The binder covered a largely helical surface of a death-on-curing family toxin, part of a type II toxin-antitoxin system in Enterobacterales. Leucine, isoleucine and methionine side chains formed the middle of this surface, with charged residues and a stretch of loop around it. The binder, a 65-residue miniprotein, met it mainly through its first and fourth helices.

Target: MNWIDADQLIHIHDRLLQYGKGVPGMPDPDRASAICSRILNRHYYEGVNDIFELAATYLVAVARGHIFNDANKRTALMTTIIFLGNNSILLQYEGFDLEELTVGAATGEYPPERVADMLRKLAGRDE

Starting binder: MDNFEPLLDALLFLLKKVDSGEESDDEISEAFKEYLKKNGYDDVLKKFEKSRFSVIKIFKKFRKL

This is the structural model for those sequences.
Amino acid sequence: MNWIDADQLIHIHDRLLQYGKGVPGMPDPDRASAICSRILNRHYYEGVNDIFELAATYLVAVARGHIFNDANKRTALMTTIIFLGNNSILLQYEGFDLEELTVGAATGEYPPERVADMLRKLAGRDE
Amino acid sequence: MDNFEPLLDALLFLLKKVDSGEESDDEISEAFKEYLKKNGYDDVLKKFEKSRFSVIKIFKKFRKL
């Protein structure tokens, strides 16, 4: 399984800021490392093997983690898309608003299991 | 695998095209395909061969975040 590490996460964010507008800066660099380690711990120590549950962990943790001064939700979504894509899964737009998914993950309205189900549907992999 | 940078670059190109608002979905899809070919991102192109329009629709929502 191809993971997104903390350096890659920060790189995604920096590339998004170069493209768009936003306040630069990462007030606590240890947060990026902590979030990426938490995802690995879910897999290796908590037995989470489902790629969509792991992808949902990235989305929720990065969107809520306040790693950066700006663009946390955008970074969360892009990171999730890249994680899935590097594991041969592409999202297909079908049946709901991706903005709503990302905002719901960030606010806590959607628990991680719900986010995983929604990502699975977007990839055409719901069963 | 080492598709991280090609995939990120491809997705940022697509986002820029969507954000410009000047092109139809068909025009964006063809520009995206040409960009991937020109940069030698064959593995990424293969991933997107059937899903280019879906990804365009996803990124139209990305702007609102």

All structures and binding outcomes here were computed, and none was measured. Each trial placed mutations in the parent, the best binder up to that point, and was compared with it. Three-letter residue names refer to the target unless marked as the binder's.

## Trial 1: positions 19 and 62

Aspartate 19, hydrogen-bonded to Tyr19, was changed to lysine, and phenylalanine 62, resting on Leu16, Arg74, Leu77 and Met78, to leucine. Predicted binding was essentially unchanged, and the parent was kept. The lysine found no lasting partner, while the leucine lay against Leu77, Leu98 and Glu99. New contacts elsewhere may have offset those lost.

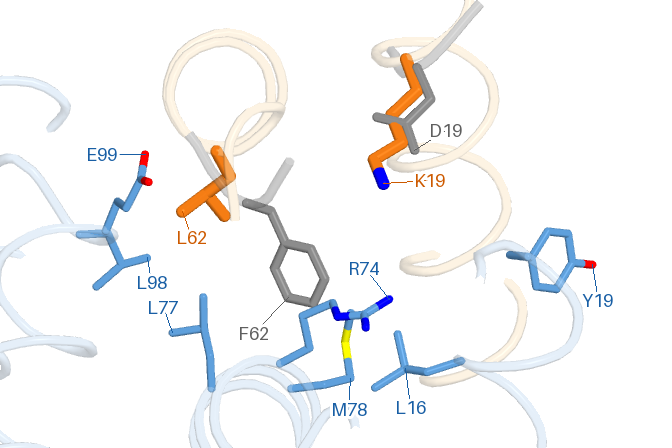
Phenylalanine 62 to leucine and aspartate 19 to lysine near Leu77, Leu98 and Tyr19, with old side chains gray, new ones orange and target residues blue. Throughout, dashed lines are the polar contacts of just the one model drawn; some don't hold up in repeat predictions, and the text doesn't count them.

## Trial 2: positions 51 and 61

The mutations were serine 51 to asparagine and lysine 61 to serine. Serine 51 had grazed Leu90, and the lysine had formed a salt bridge with Asp97. The pair was expected neither to help nor to hurt, and was set aside. The asparagine settled against Leu90 and the new serine against Leu98, perhaps compensating for the salt bridge.

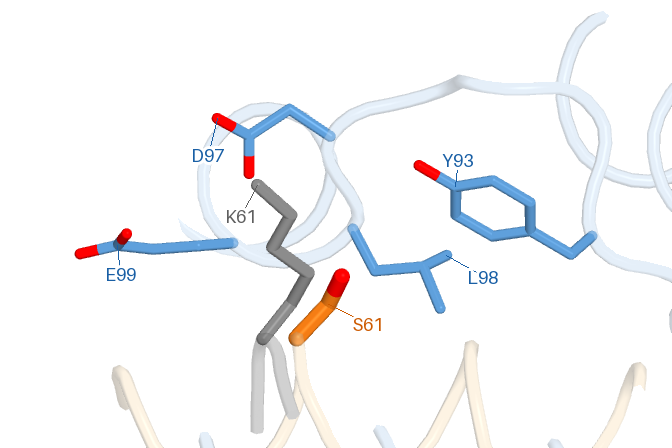
Lysine 61 to serine, beside Asp97, Leu98 and Glu99.

## Trial 3: positions 58 and 64

This trial changed isoleucine 58, which touched Leu91, Tyr93 and Leu98, to asparagine, and lysine 64, which lay against Glu99, to arginine. The variant was predicted to bind more tightly and became the parent. The asparagine hydrogen-bonded to the backbone of Tyr93, Phe96 and Leu98, and the arginine formed a salt bridge with Glu99. An amide can satisfy exposed loop backbone as a hydrocarbon cannot, although either mutation could have supplied the gain.

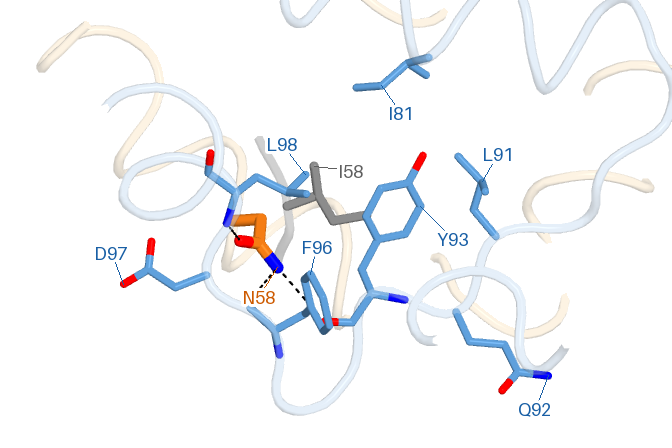
Isoleucine 58 to asparagine, among Leu91, Tyr93, Phe96 and Leu98.

## Trial 4: positions 59 and 62

Two mutations replaced aromatic rings: phenylalanine 59 to methionine, next to Ile81, and phenylalanine 62 to leucine, next to Leu16, Arg74, Leu77 and Met78. The result was a predicted gain, and both were carried forward. The methionine only brushed Met78 and Ile81, and the leucine kept all of the ring's partners except Leu16. Binder Asn58 gained a hydrogen bond to the Leu91 backbone. Slimmer side chains may have let the fourth helix seat better, but the same leucine had brought no net gain with a different companion in trial 1.

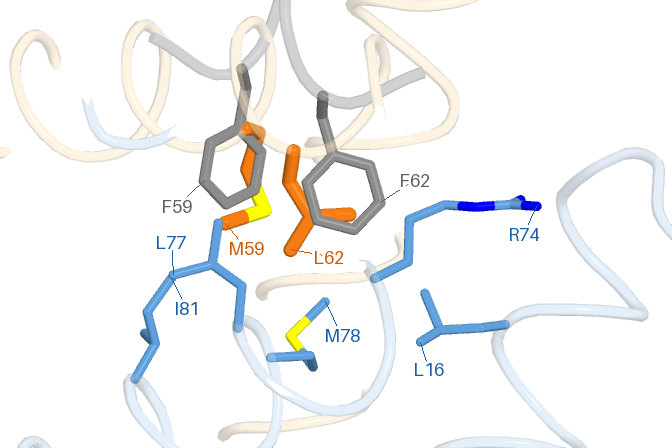
Phenylalanine 59 to methionine and phenylalanine 62 to leucine, near Arg74, Leu77, Met78 and Ile81.

## Trial 5: positions 12 and 48

Leucine 12 to isoleucine was paired with phenylalanine 48 to lysine. The leucine had reached Arg15, Leu16 and Tyr19, and the ring had covered Leu90. Together they were expected to hurt, so the parent stayed. The isoleucine retained only Arg15, and the lysine made no steady contact. Lost hydrophobic packing at either site was a plausible cause.

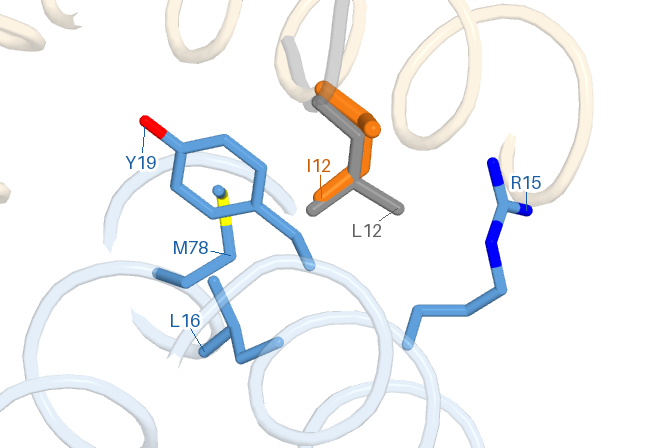
Leucine 12 to isoleucine, facing Arg15, Leu16 and Tyr19.

## Trial 6: positions 11 and 61

Leucine 11, in contact with Met78 and Ile82, was mutated to asparagine, and lysine 61, salt-bridged to Asp97 and touching Leu98, to serine. Tighter binding was predicted, and this variant took over as parent. The asparagine stayed against Met78, while the serine hydrogen-bonded to Asp97 and kept the Leu98 contact. Binder Lys47 traded a hydrogen bond to the Gly85 backbone for one to Ser88. Serine 61 had been part of a neutral pair in trial 2, so the benefit may have come from position 11 or depended on the altered surroundings.

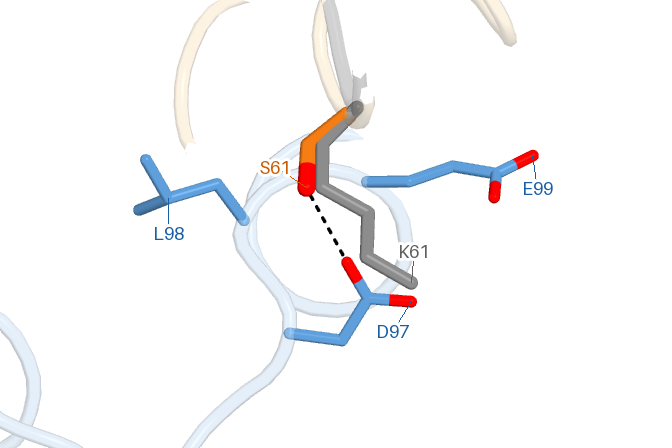
Lysine 61 to serine, alongside Asp97 and Leu98.

## Trial 7: positions 1 and 15

Methionine 1 to isoleucine and leucine 15 to arginine altered two peripheral residues, the first skimming Asn2 and Asn86 and the second Leu16. The variant was predicted to bind more weakly and was dropped. The isoleucine still grazed Asn2, and the arginine had no stable partner. Binder Leu12, Met59 and Ser61 lost contacts with Leu16, Met78 and Asp97, respectively, which suggested an indirect effect on the fit.

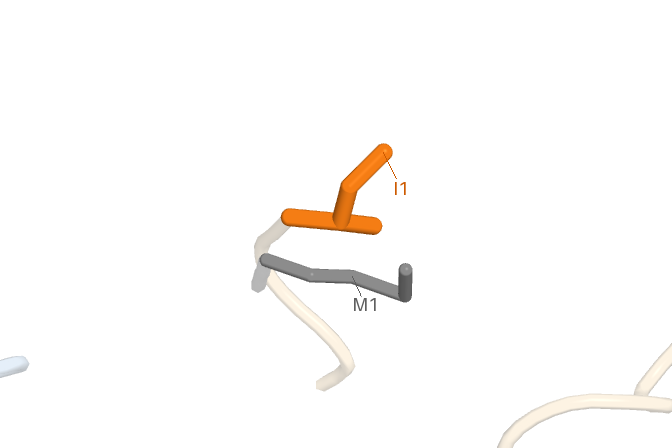
Methionine 1 to isoleucine, with no target residue near enough to be drawn.

## Trial 8: positions 19 and 51

Aspartate 19 to lysine was now combined with serine 51 to asparagine. The aspartate lay at the fringe of Tyr19, and the serine at that of Leu90 and Gln92. Predicted binding held level, leaving the parent in place. The lysine brushed Tyr19 and Gly20, and the asparagine packed against both of the serine's neighbors and hydrogen-bonded to Gln92. Such a bond at the rim may be worth little more than the bond to water it replaces.

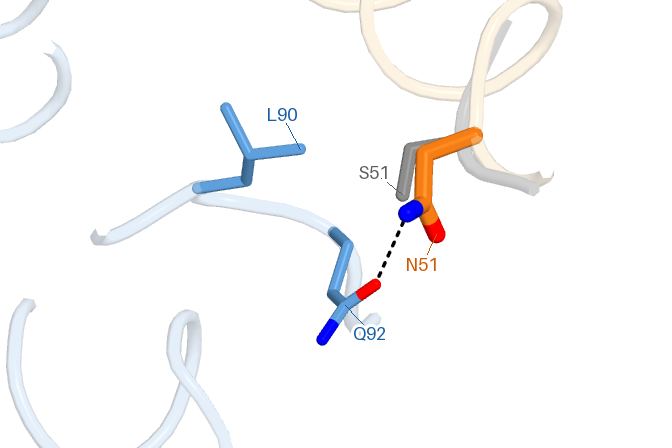
Serine 51 to asparagine, next to Leu90 and Gln92.

## Trial 9: positions 1 and 61

Methionine 1, loosely touching Asn2 and Asn86, was changed to glutamate, and serine 61, bonded to Asp97, to glutamine. There was no clear predicted change, and neither was retained. The glutamate remained marginal. The glutamine kept the packing on Leu98 and bonded to its backbone, apparently exchanging one polar contact for a comparable one.

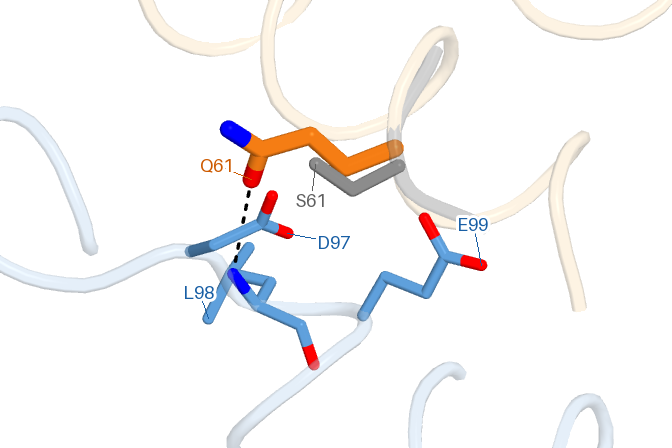
Serine 61 to glutamine, near Asp97 and Leu98.

## Trial 10: positions 57 and 58

The mutations were lysine 57 to leucine and asparagine 58 to phenylalanine. The lysine had no regular partner, whereas the asparagine bonded to the Leu91 backbone and touched Leu98. A predicted loss followed, and the parent stood. The leucine met Tyr93, and the ring lay on Leu91 and Leu98. This hydrophobic contact probably could not repay the missing backbone hydrogen bond, though the leucine may have shared the cost.

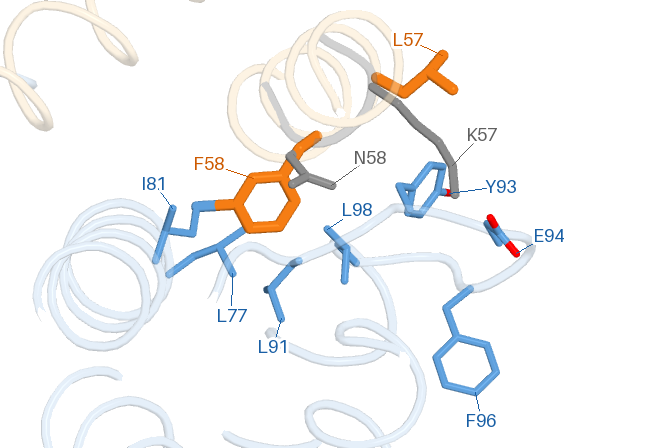
Asparagine 58 to phenylalanine and lysine 57 to leucine, near Leu91, Tyr93 and Leu98.

## Trial 11: positions 15 and 61

Leucine 15, just reaching Leu16, was mutated to lysine, and serine 61, the partner of Asp97, to aspartate. The variant was predicted to bind about as well as the parent and was not adopted. The lysine packed against Leu16. The aspartate brought a like charge close to Asp97, and binder Arg64 lost its salt bridge to Glu99, but a new hydrogen bond to the Leu98 backbone may have helped balance these costs.

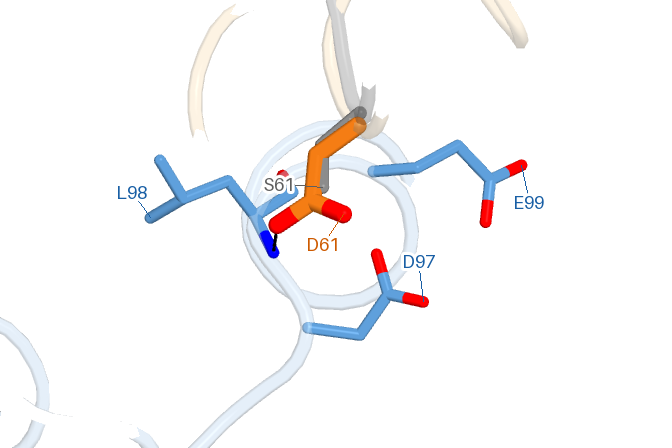
Serine 61 to aspartate, beside Asp97, Leu98 and Glu99.

## Trial 12: positions 4 and 11

Phenylalanine 4 to leucine was tried with asparagine 11 to methionine. The ring had spanned Ile4, Gln8, His11, Ile12 and Ile82, and the asparagine had touched Met78. Predicted binding weakened, and both mutations were discarded. The leucine no longer reached Ile4 or His11, and the methionine added no partner. Binder Asp2 and Asn3 also lost their hydrogen bonds to Asn86. The smaller side chain at position 4 may have loosened this end of the helix, although its effect was not isolated.

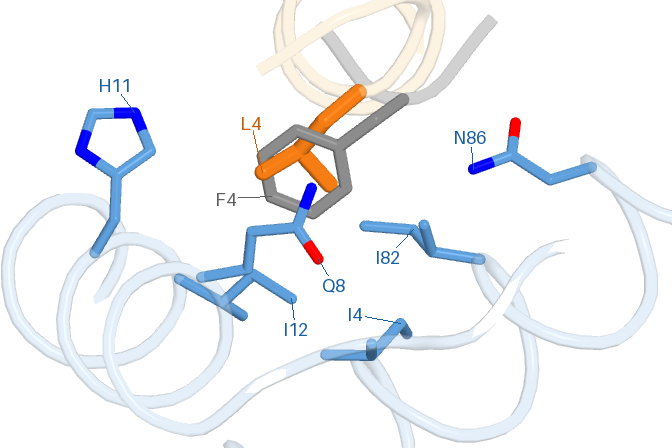
Phenylalanine 4 to leucine, among Ile4, Gln8, His11, Ile12 and Ile82.

## Trial 13: positions 1 and 57

This trial changed methionine 1, at the edge of Asn2 and Asn86, to asparagine, and lysine 57, which lacked a steady contact, to glutamate. The expected effect was negligible, so the parent remained. The asparagine kept the same faint contacts, and the glutamate rested on Tyr93. Both sites were probably exposed enough to accept varied polar side chains.

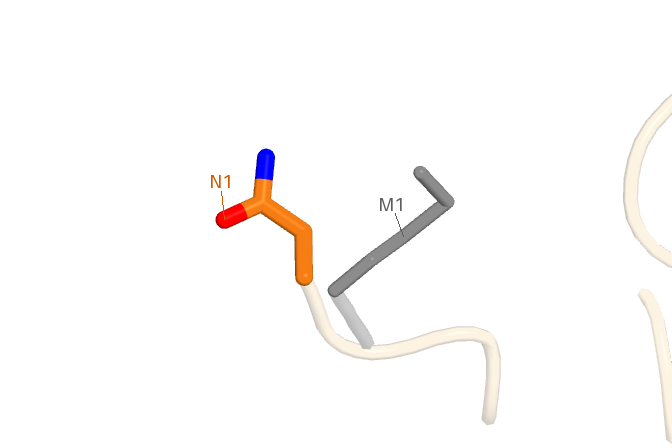
Methionine 1 to asparagine, with no target residue within drawing distance.

## Trial 14: positions 7 and 64

Leucine 7, lying on Gly85 and Asn86, was changed to phenylalanine, and arginine 64, salt-bridged to Asp97 and Glu99, to glutamine. The pair was expected to hurt binding and was not kept. The ring touched the same residues as the leucine, while the glutamine stayed against Glu99 without either salt bridge. Removing a positive charge from this acidic patch was the likelier cause.

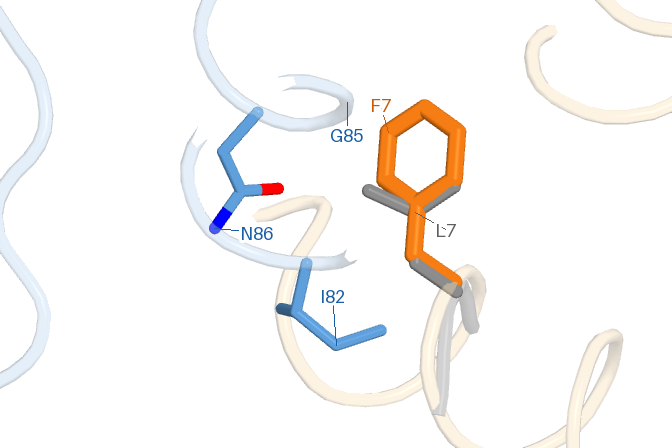
Leucine 7 to phenylalanine, near Ile82, Gly85 and Asn86.

## Trial 15: positions 5 and 58

Glutamate 5 to tyrosine accompanied asparagine 58 to tryptophan. The glutamate had formed a hydrogen bond with His11 and a salt bridge with Arg15, and the asparagine had bonded to the Leu91 backbone. The variant was predicted to bind more weakly than the parent, which was retained. The tyrosine merely leaned on His11, and the tryptophan spread across Leu91, Gln92, Tyr93, Leu98 and Leu122. As in trial 10, broader packing seemed a poor exchange for specific polar bonds.

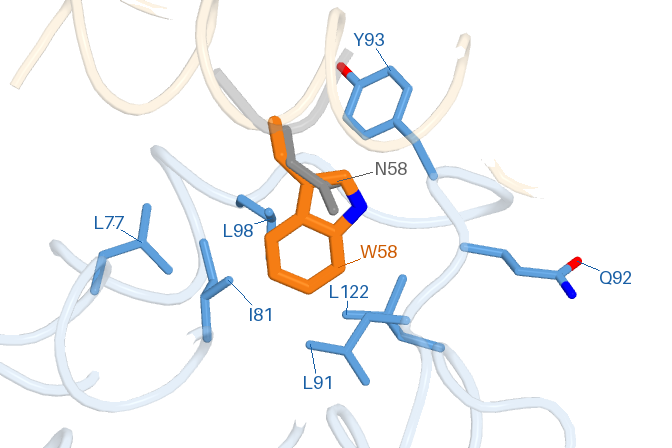
Asparagine 58 to tryptophan, among Leu91, Gln92, Tyr93, Leu98 and Leu122.

## Trial 16: positions 8 and 15

Leucine 8, seated among Ile12, Arg15, Met78 and Ile82, was mutated to tyrosine, and leucine 15, grazing Leu16, to phenylalanine. The predicted loss was large, and neither was carried forward. The tyrosine hydrogen-bonded to His11 and kept Ile12 but left the other three partners, while the phenylalanine lay on Leu16 and Tyr19. Binder Asp2 and Asn3 lost their bonds to Asn86, and binder Phe4 its contact with Ile4. The tyrosine was probably too bulky and polar for the leucine's site, though the second ring may have contributed.

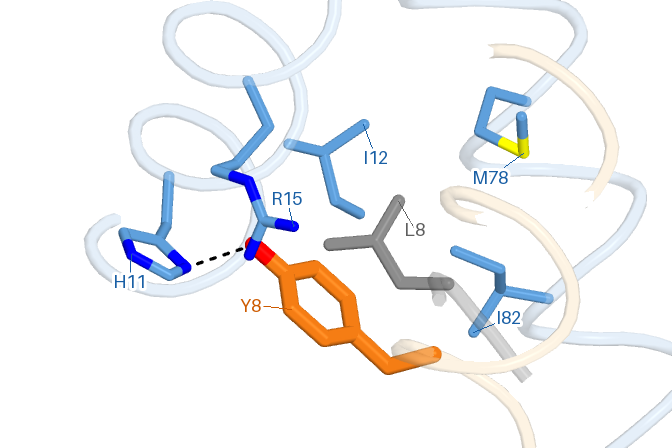
Leucine 8 to tyrosine, near His11, Ile12, Arg15, Met78 and Ile82.

## The resulting design

The best design was that of trial 6. It carried Asn11, Asn58, Met59, Ser61, Leu62 and Arg64 as its changes from the starting binder and was predicted to bind far more tightly, with a confidently modelled interface.

Final binder: MDNFEPLLDANLFLLKKVDSGEESDDEISEAFKEYLKKNGYDDVLKKFEKSRFSVIKNMKSLRRL

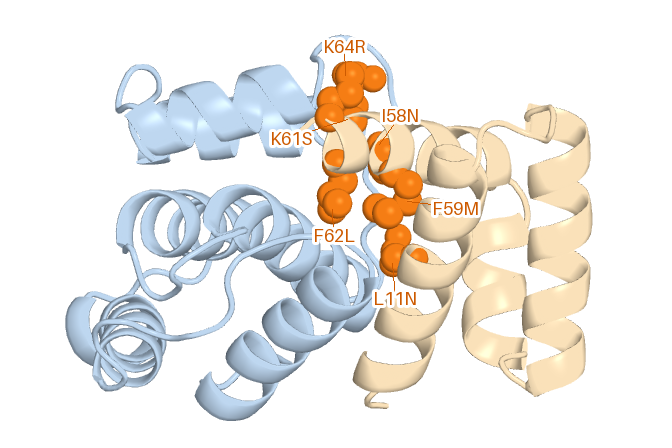
The final complex, with the target pale blue, the binder pale orange and side chains that differ from the start shown as orange spheres.

## What the target wants from a binder

Along the first helix, the predictions favored a hydrophobic core: phenylalanine at position 4 and leucine at 8 over Ile12 and Ile82, and leucine at 12 against Arg15 and Leu16. Acidic residues at 5 and 9 complemented Arg15, asparagine suited 11, and binder Asp2 and Asn3 secured the helix end to Asn86. From the third helix, phenylalanine at 48 covered Leu90.

Along the fourth helix, they favored asparagine at 58 to bond to the loop backbone, nonaromatic hydrophobic residues at 59, 62 and 65 around Leu77 and Met78, and arginine at 64 for Asp97 and Glu99. Position 61 accepted several polar side chains, and positions 1, 19, 51 and 57 tolerated polar substitutions.

Because mutations came in pairs, the warnings about single positions remain inferences. The predictions argued against aromatic rings at 8 or 58, a smaller residue at 4, poorer packing at 12 or 48, and removal of the charges at 5 or 64.